# Designing a minibinder for the gene 4.5 protein of phage T3

An aspartate stands out on the target, the gene 4.5 protein of Enterobacteria phage T3: both helices of a 64-residue minibinder meet it in the starting model. Every structure here is computed, and every verdict on binding is a prediction from a modelled interface rather than a measurement.

Target sequence: MSKSIKHANTIRLPDTADQFARRVHINVRGEKVTMVYRWKDHKSPKAHTQRMTLDDKQVGRLMGALTMAADNVVGDNRERLVEFGAGMQEIIEK

Starting binder: NALQSAKLSVALARFSTYSQIAGNMKRAKTAGGKERKEALAAIDELDDIGEELLKIKRELNKMN

Predicted structure:
């Protein structure tokens, strides 16, 4: 019935004006990667959920796009590069 | 194309290098003696690699 859901990582995000308890879950469900964005607002007791299921090509494109965008943003700033690296280390140490 | 592939590969290598630097900085904060010395030496070597990767990135960007 239910496929095993492995919660590989949860990335917590700061509040905005309208969205609280914001987080992105990166899950493995069956043989595909699923990205789940959750947040709460003041109007509903249940968290809102948006789910994207990605195939292998889509995951590859997303990883590549994020890598190139991050490289452009951090440039040659060592402090930003180390902060980026610390985030990657949190995944490795889990 | 080949140029974009090279740019992606270099970006991945730079981020892998800085992941290792961050890991060794954490080691150096909690370790003592020989292990701390090894972590600091690793950071020095990884910083050299990062500098070389930055030079390569700049060369690739000139080819646009």
């Amino acid at each position: 019935m239910s496929k095993s859901i492995k919660h590989a990582n949860t990335i917590r995000l700061p509040d905005t004006a309208d969205q609280f308890a914001r987080r992105v879950h990166i899950n493995v469900r069956g043989e595909k990667v699923t990205m789940v964005y959750r947040w709460k607002d003041h109007k509903s007791p249940k968290a809102h959920t948006q789910r994207m299921t990605l195939d292998d090509k889509q995951v590859g494109r997303l990883m590549g796009a994020l890598t190139m965008a991050a490289d452009n943003v951090v440039g040659d700033n060592r402090e930003r590069l180390v902060e980026f690296g610390a985030g990657m280390q949190e995944i490795i140490e889990k | 194309n080949a140029l974009q592939s090279a740019k992606l590969s270099v970006a991945l290598a730079r981020f892998s290098t800085y992941s290792q630097i961050a890991g060794n900085m954490k080691r150096a904060k909690t370790a003592g003696g020989k292990e701390r010395k090894e972590a600091l030496a690793a950071i020095d070597e990884l910083d050299d690699i990062g500098e070389e990767l930055l030079k390569i990135k700049r060369e690739l960007n000139k080819m646009n």

That aspartate is the target's Asp71. The binder's first helix lies along the target's helices from Thr67 to Glu93, while its second meets Asp71, Arg78 and the loop residue Asp76. Each variant is made from, and compared with, the best design so far, called the template.

1. Q: The binder's Ser19 rests on target Met88 and hydrogen-bonds to Gln89, which binder Gln20 grazes. Its Lys57 lies against target Asp71, forming a salt bridge and a hydrogen bond to that residue's backbone. Are Ser19 to Ala, Gln20 to Ile and Lys57 to His together bad news for predicted binding?

A: Yes, they are bad news, and the template stays. The binder cannot be placed reliably. Lost polar contacts may be responsible, but no single edit can be blamed.

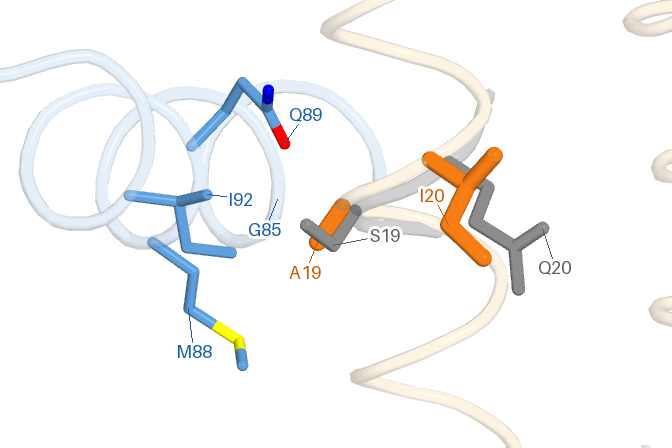
Binder edits Ser19 to Ala and Gln20 to Ile near target Met88 and Gln89, with old side chains gray, new ones orange and target residues blue. Throughout, dashed lines are the polar contacts of just the one model drawn; the text goes by what most predictions agree on, which may be fewer bonds.

2. Q: Binder Arg14 pairs with target Asp71 and hydrogen-bonds to the Gly75 backbone, Ser19 meets target Met88 and Gln89, and Leu54 leans on target Asp76. With Arg14 to His, Ser19 to Ile and Leu54 to Arg, would the binder hold on more firmly?

A: No, it is predicted to hold about as firmly, so the edits are dropped. His14 touches target Leu81 instead, while Ile19 and Arg54 keep their predecessors' neighbours. Binder Lys57 gains a salt bridge to Asp76 but loses some contact with Asp71. Gains and losses may cancel.

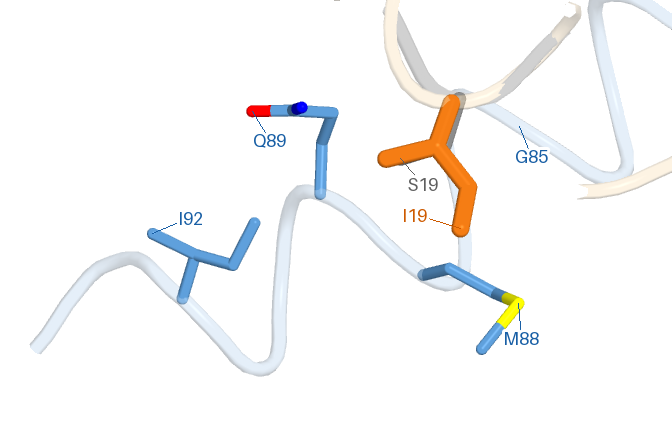
Binder edit Ser19 to Ile beside target Gly85, Met88, Gln89 and Ile92.

3. Q: Lys57, on the binder's second helix, pairs with target Asp71. If Lys57 to Ile were made alone, would the binder lose grip?

A: Yes, its predicted grip loosens, and lysine stays. No dependable pose emerges, but isoleucine offers neither charge nor a side-chain hydrogen bond, which probably matters beside an aspartate.

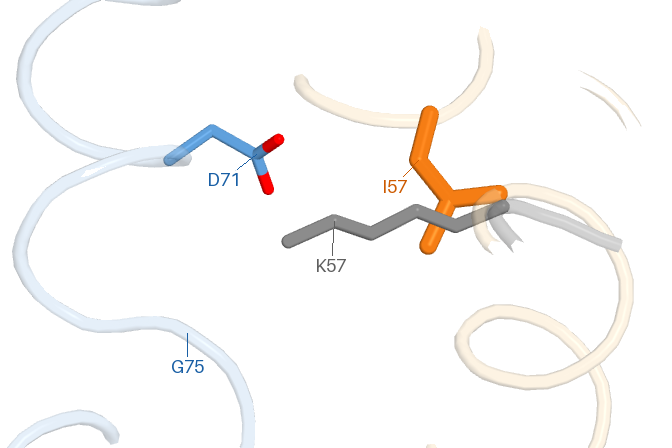
Binder edit Lys57 to Ile beside target Asp71 and Gly75.

4. Q: Leu12, on the binder's first helix, sits against target Thr67. Is Leu12 to His bad news for binding?

A: No, the prediction is neither good nor bad, and leucine stays. His12 only brushes Thr67, while binder Leu8 and Lys26 gain contact with target Gly64 and Glu93 respectively. This position seems to tolerate a more polar side chain.

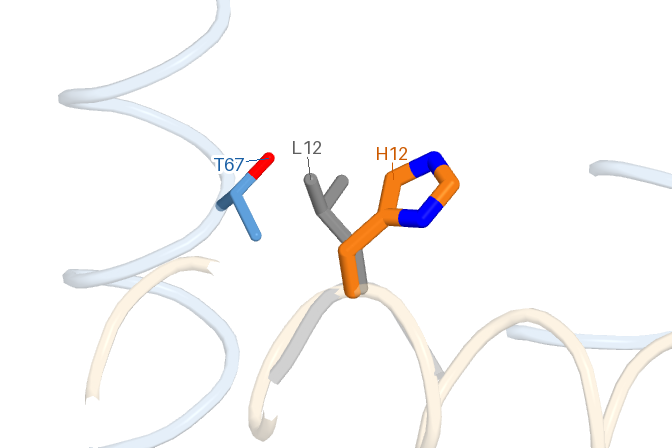
Binder edit Leu12 to His beside target Thr67.

5. Q: On the binder's second helix, Ala42 and Glu45 make no lasting target contact, while Lys57 engages target Asp71. Would Ala42 to Gln, Glu45 to Lys and Lys57 to Arg give a firmer hold?

A: Yes, the modelled hold is firmer, and all three enter the template. Gln42 and Lys45 remain out of steady contact. Arg57 gives up the hydrogen bond to the backbone but forms salt bridges with both target Asp71 and Asp76. Its broad guanidinium group may explain the gain, though this variant alone cannot show that.

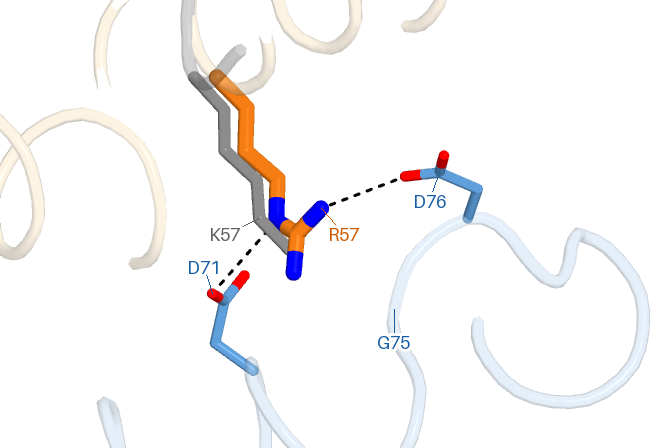
Binder edit Lys57 to Arg beside target Asp71, Gly75 and Asp76.

6. Q: Binder Arg57 now spans target Asp71 and Asp76. If Arg57 to Lys were made, keeping Gln42 and Lys45, would the binder lose grip?

A: Yes, its computed grip loosens, so arginine stays. Lysine recovers its old Asp71 contacts but misses Asp76, and binder Tyr18 loses touch with target Val82. This reversal isolates position 57: with charge unchanged, arginine's advantage probably lies in reaching both aspartates.

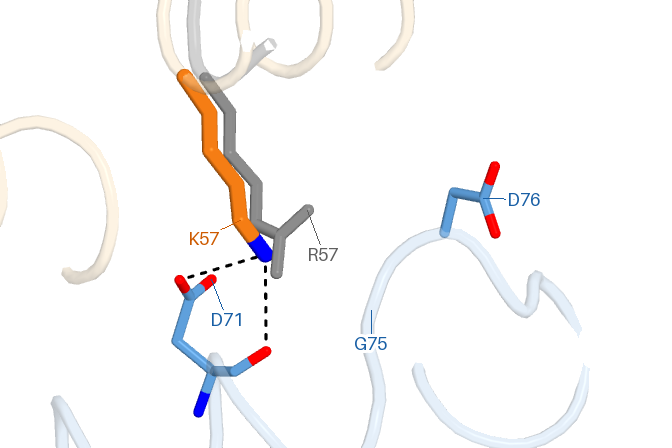
Binder edit Arg57 to Lys beside target Asp71, Gly75 and Asp76.

7. Q: Arg27 on the binder's first helix, and Ala41 and Glu51 on its second, have no regular partner on the target. Are Arg27 to Lys, Ala41 to Lys and Glu51 to Asp bad news?

A: No, predicted binding is about the same, and the template stands. Binder Phe15 picks up target Met88, and binder Lys26 stops pressing against target Glu93. The new side chains find no partners either, which likely explains the indifference.

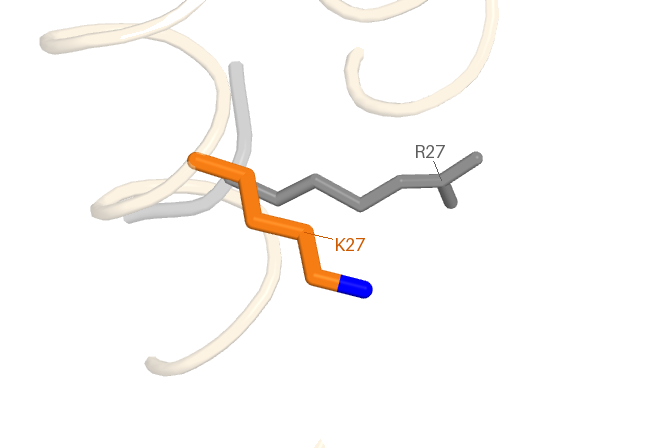
Binder edit Arg27 to Lys, with no target residue near enough to draw.

8. Q: Met25, on the binder's first helix, rests against target Val82. With Met25 to Glu, would the binder hold on more firmly?

A: No, it is expected to hold less firmly, and methionine stays. Glu25 forms a salt bridge with target Arg78 but leaves Val82, and binder Ser19 shifts from target Met88 to Gly85. The new charge pair apparently fails to repay the lost hydrophobic contact.

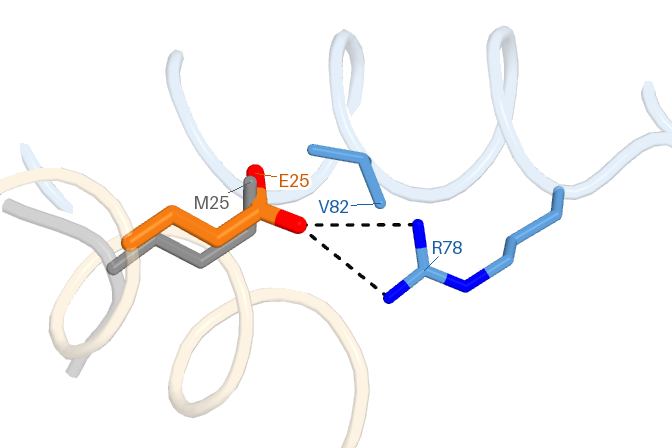
Binder edit Met25 to Glu beside target Arg78 and Val82.

9. Q: Leu54, on the binder's second helix, touches target Asp76. If Leu54 to Arg were made by itself, would the binder lose grip?

A: No, its predicted grip tightens, and Arg54 joins the template. It lies against Asp76 without a salt bridge of its own, while binder Arg14 gains one to that aspartate. Positive charge probably suits this acidic patch better than leucine does. In variant 2, the accompanying edits or the different template may have hidden the benefit.

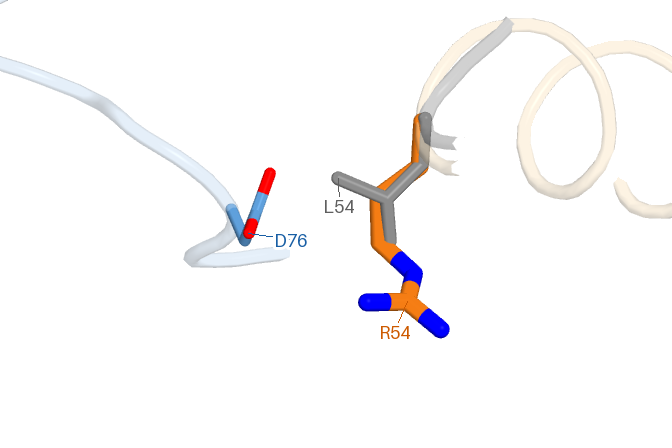
Binder edit Leu54 to Arg beside target Asp76.

10. Q: Ala22, on the binder's first helix, sits against target Gly85 and Ala86. Would Ala22 to Thr make the hold firmer?

A: No, the modelled hold is far weaker, and alanine stays. Thr22 adds a hydrogen bond to the target's Val82 backbone and touches Gln89. However, binder Met25 loses Val82, and binder Arg58 loses its salt bridge to target Asp76. A branched side chain may wedge apart closely fitting helices.

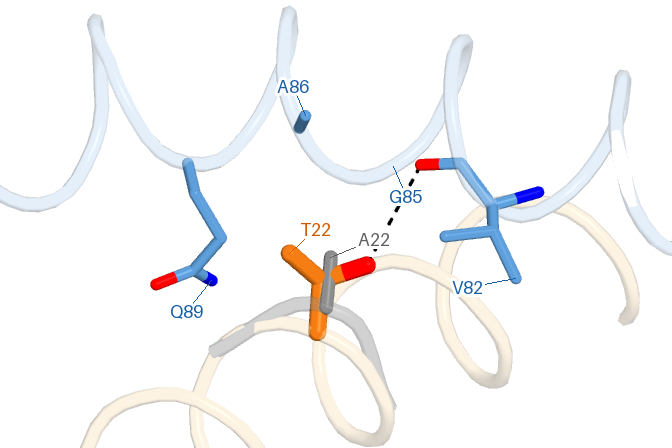
Binder edit Ala22 to Thr beside target Val82, Gly85, Ala86 and Gln89.

11. Q: In the binder, Met25 touches target Val82, Arg27 has no steady partner, and Arg54 meets target Asp76. Are Met25 to Lys, Arg27 to Lys and Arg54 to Leu bad news?

A: Yes, very bad news for predicted binding, and none is kept. The pose is too uncertain to read contacts from. Undoing the Arg54 gain and putting a charge beside Val82 are both plausible causes, but their shares cannot be separated.

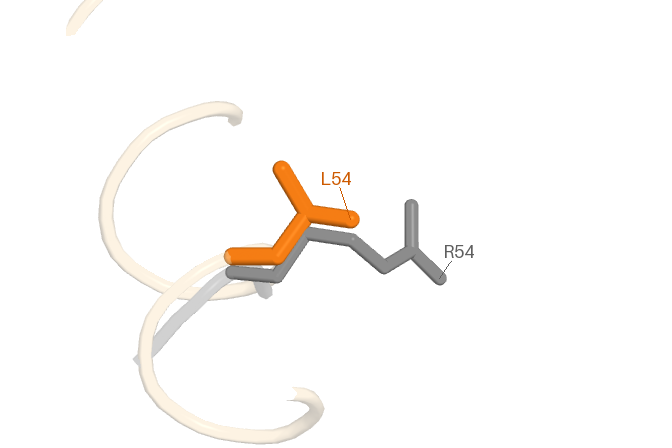
Binder edit Arg54 to Leu, with the old binder overlaid on the new pose and no target residue near enough to draw.

12. Q: Leu8, early in the binder's first helix, contacts target Thr67 and Met68. If Leu8 to Phe were made, would the binder lose grip?

A: No, its computed grip tightens, and Phe8 enters the template. The ring keeps both contacts and reaches target Gly64, although binder Ser19 loses a backbone hydrogen bond with target Gln89. Glycine leaves an open spot on a helix, which the larger ring probably covers well.

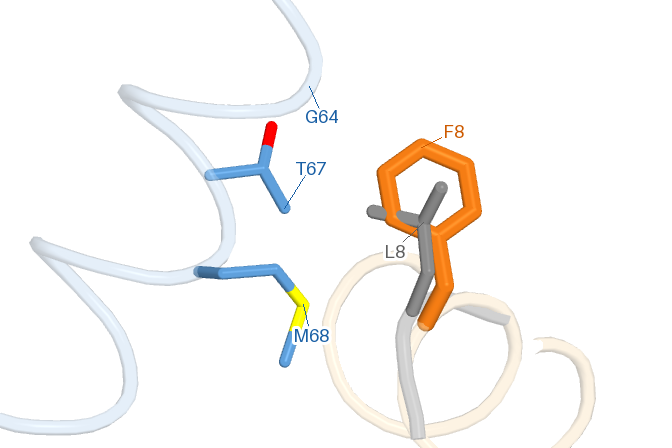
Binder edit Leu8 to Phe beside target Gly64, Thr67 and Met68.

13. Q: On the binder's first helix, Leu12 meets target Thr67, Tyr18 meets target Leu81 and Val82, and Ala22 meets target Gly85 and Ala86. Would Leu12 to Gly, Tyr18 to Met and Ala22 to Ile give a firmer hold?

A: No, the predicted hold is far weaker, and the template stands. No trustworthy pose results. Glycine may destabilize the helix, methionine lacks the ring, and isoleucine may crowd position 22 as threonine seems to.

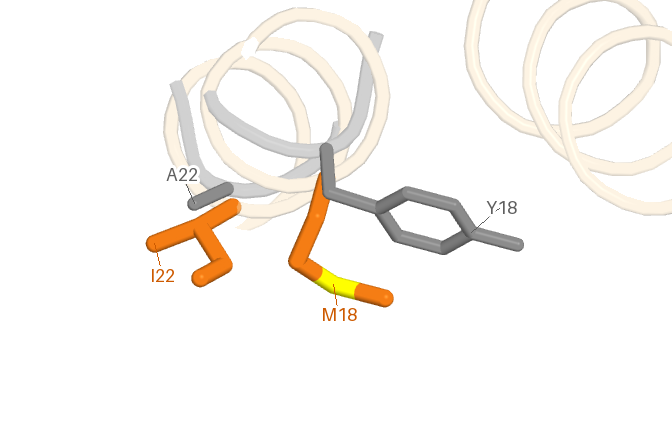
Binder edits Tyr18 to Met and Ala22 to Ile, with the old binder overlaid on the new pose and no target residue near enough to draw.

14. Q: Binder Arg14 engages target Asp71, Gly75 and Asp76. Its neighbour Phe15 nestles among target Thr67, Ala70, Asp71, Val74, Leu81 and Phe84, and binder Tyr18 covers target Leu81 and Val82. With Arg14 to Val, Phe15 to Glu and Tyr18 to Gly, would the binder lose grip?

A: Yes, its expected grip loosens greatly, and the edits are discarded. The binder has no convincing placement. Removing salt bridges and aromatic rings while putting a charge in a largely hydrophobic pocket could all contribute.

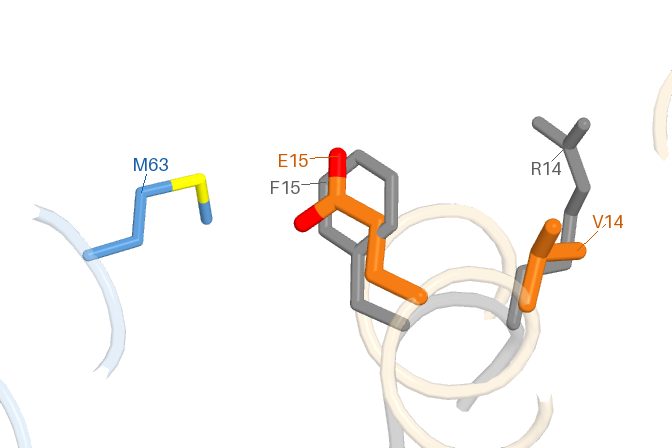
Binder edits Phe15 to Glu and Arg14 to Val, with the old binder overlaid on the new pose and target Met63 drawn.

The best design is variant 12, carrying Leu8 to Phe, Ala42 to Gln, Glu45 to Lys, Leu54 to Arg and Lys57 to Arg. It is predicted to bind far better than the start, with moderate confidence in its modelled interface.

Final binder: NALQSAKFSVALARFSTYSQIAGNMKRAKTAGGKERKEALAQIDKLDDIGEELRKIRRELNKMN

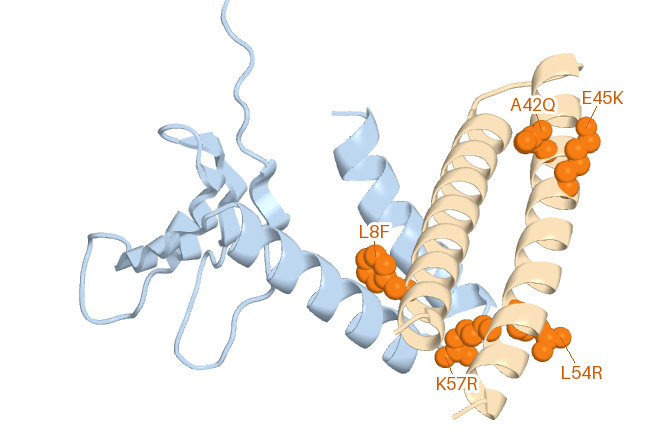
The final complex, with the target pale blue, the binder pale orange and side chains that differ from the start as orange spheres.

The predictions favor positive charge facing the target's Asp71 and Asp76: arginine over lysine at binder position 57 and over leucine at 54, alongside Arg14 and Arg58. On the binder's first helix, they favor an aromatic ring at 8, a small alanine at 22 and a hydrophobic methionine at 25. Binder Phe15 and Tyr18 appear to anchor the hydrophobic contact, though neither they nor Arg14 are tested alone. They argue against removing the charge at 57, adding one at 25 or putting a branched side chain at 22, even when the edit brings a new salt bridge or hydrogen bond.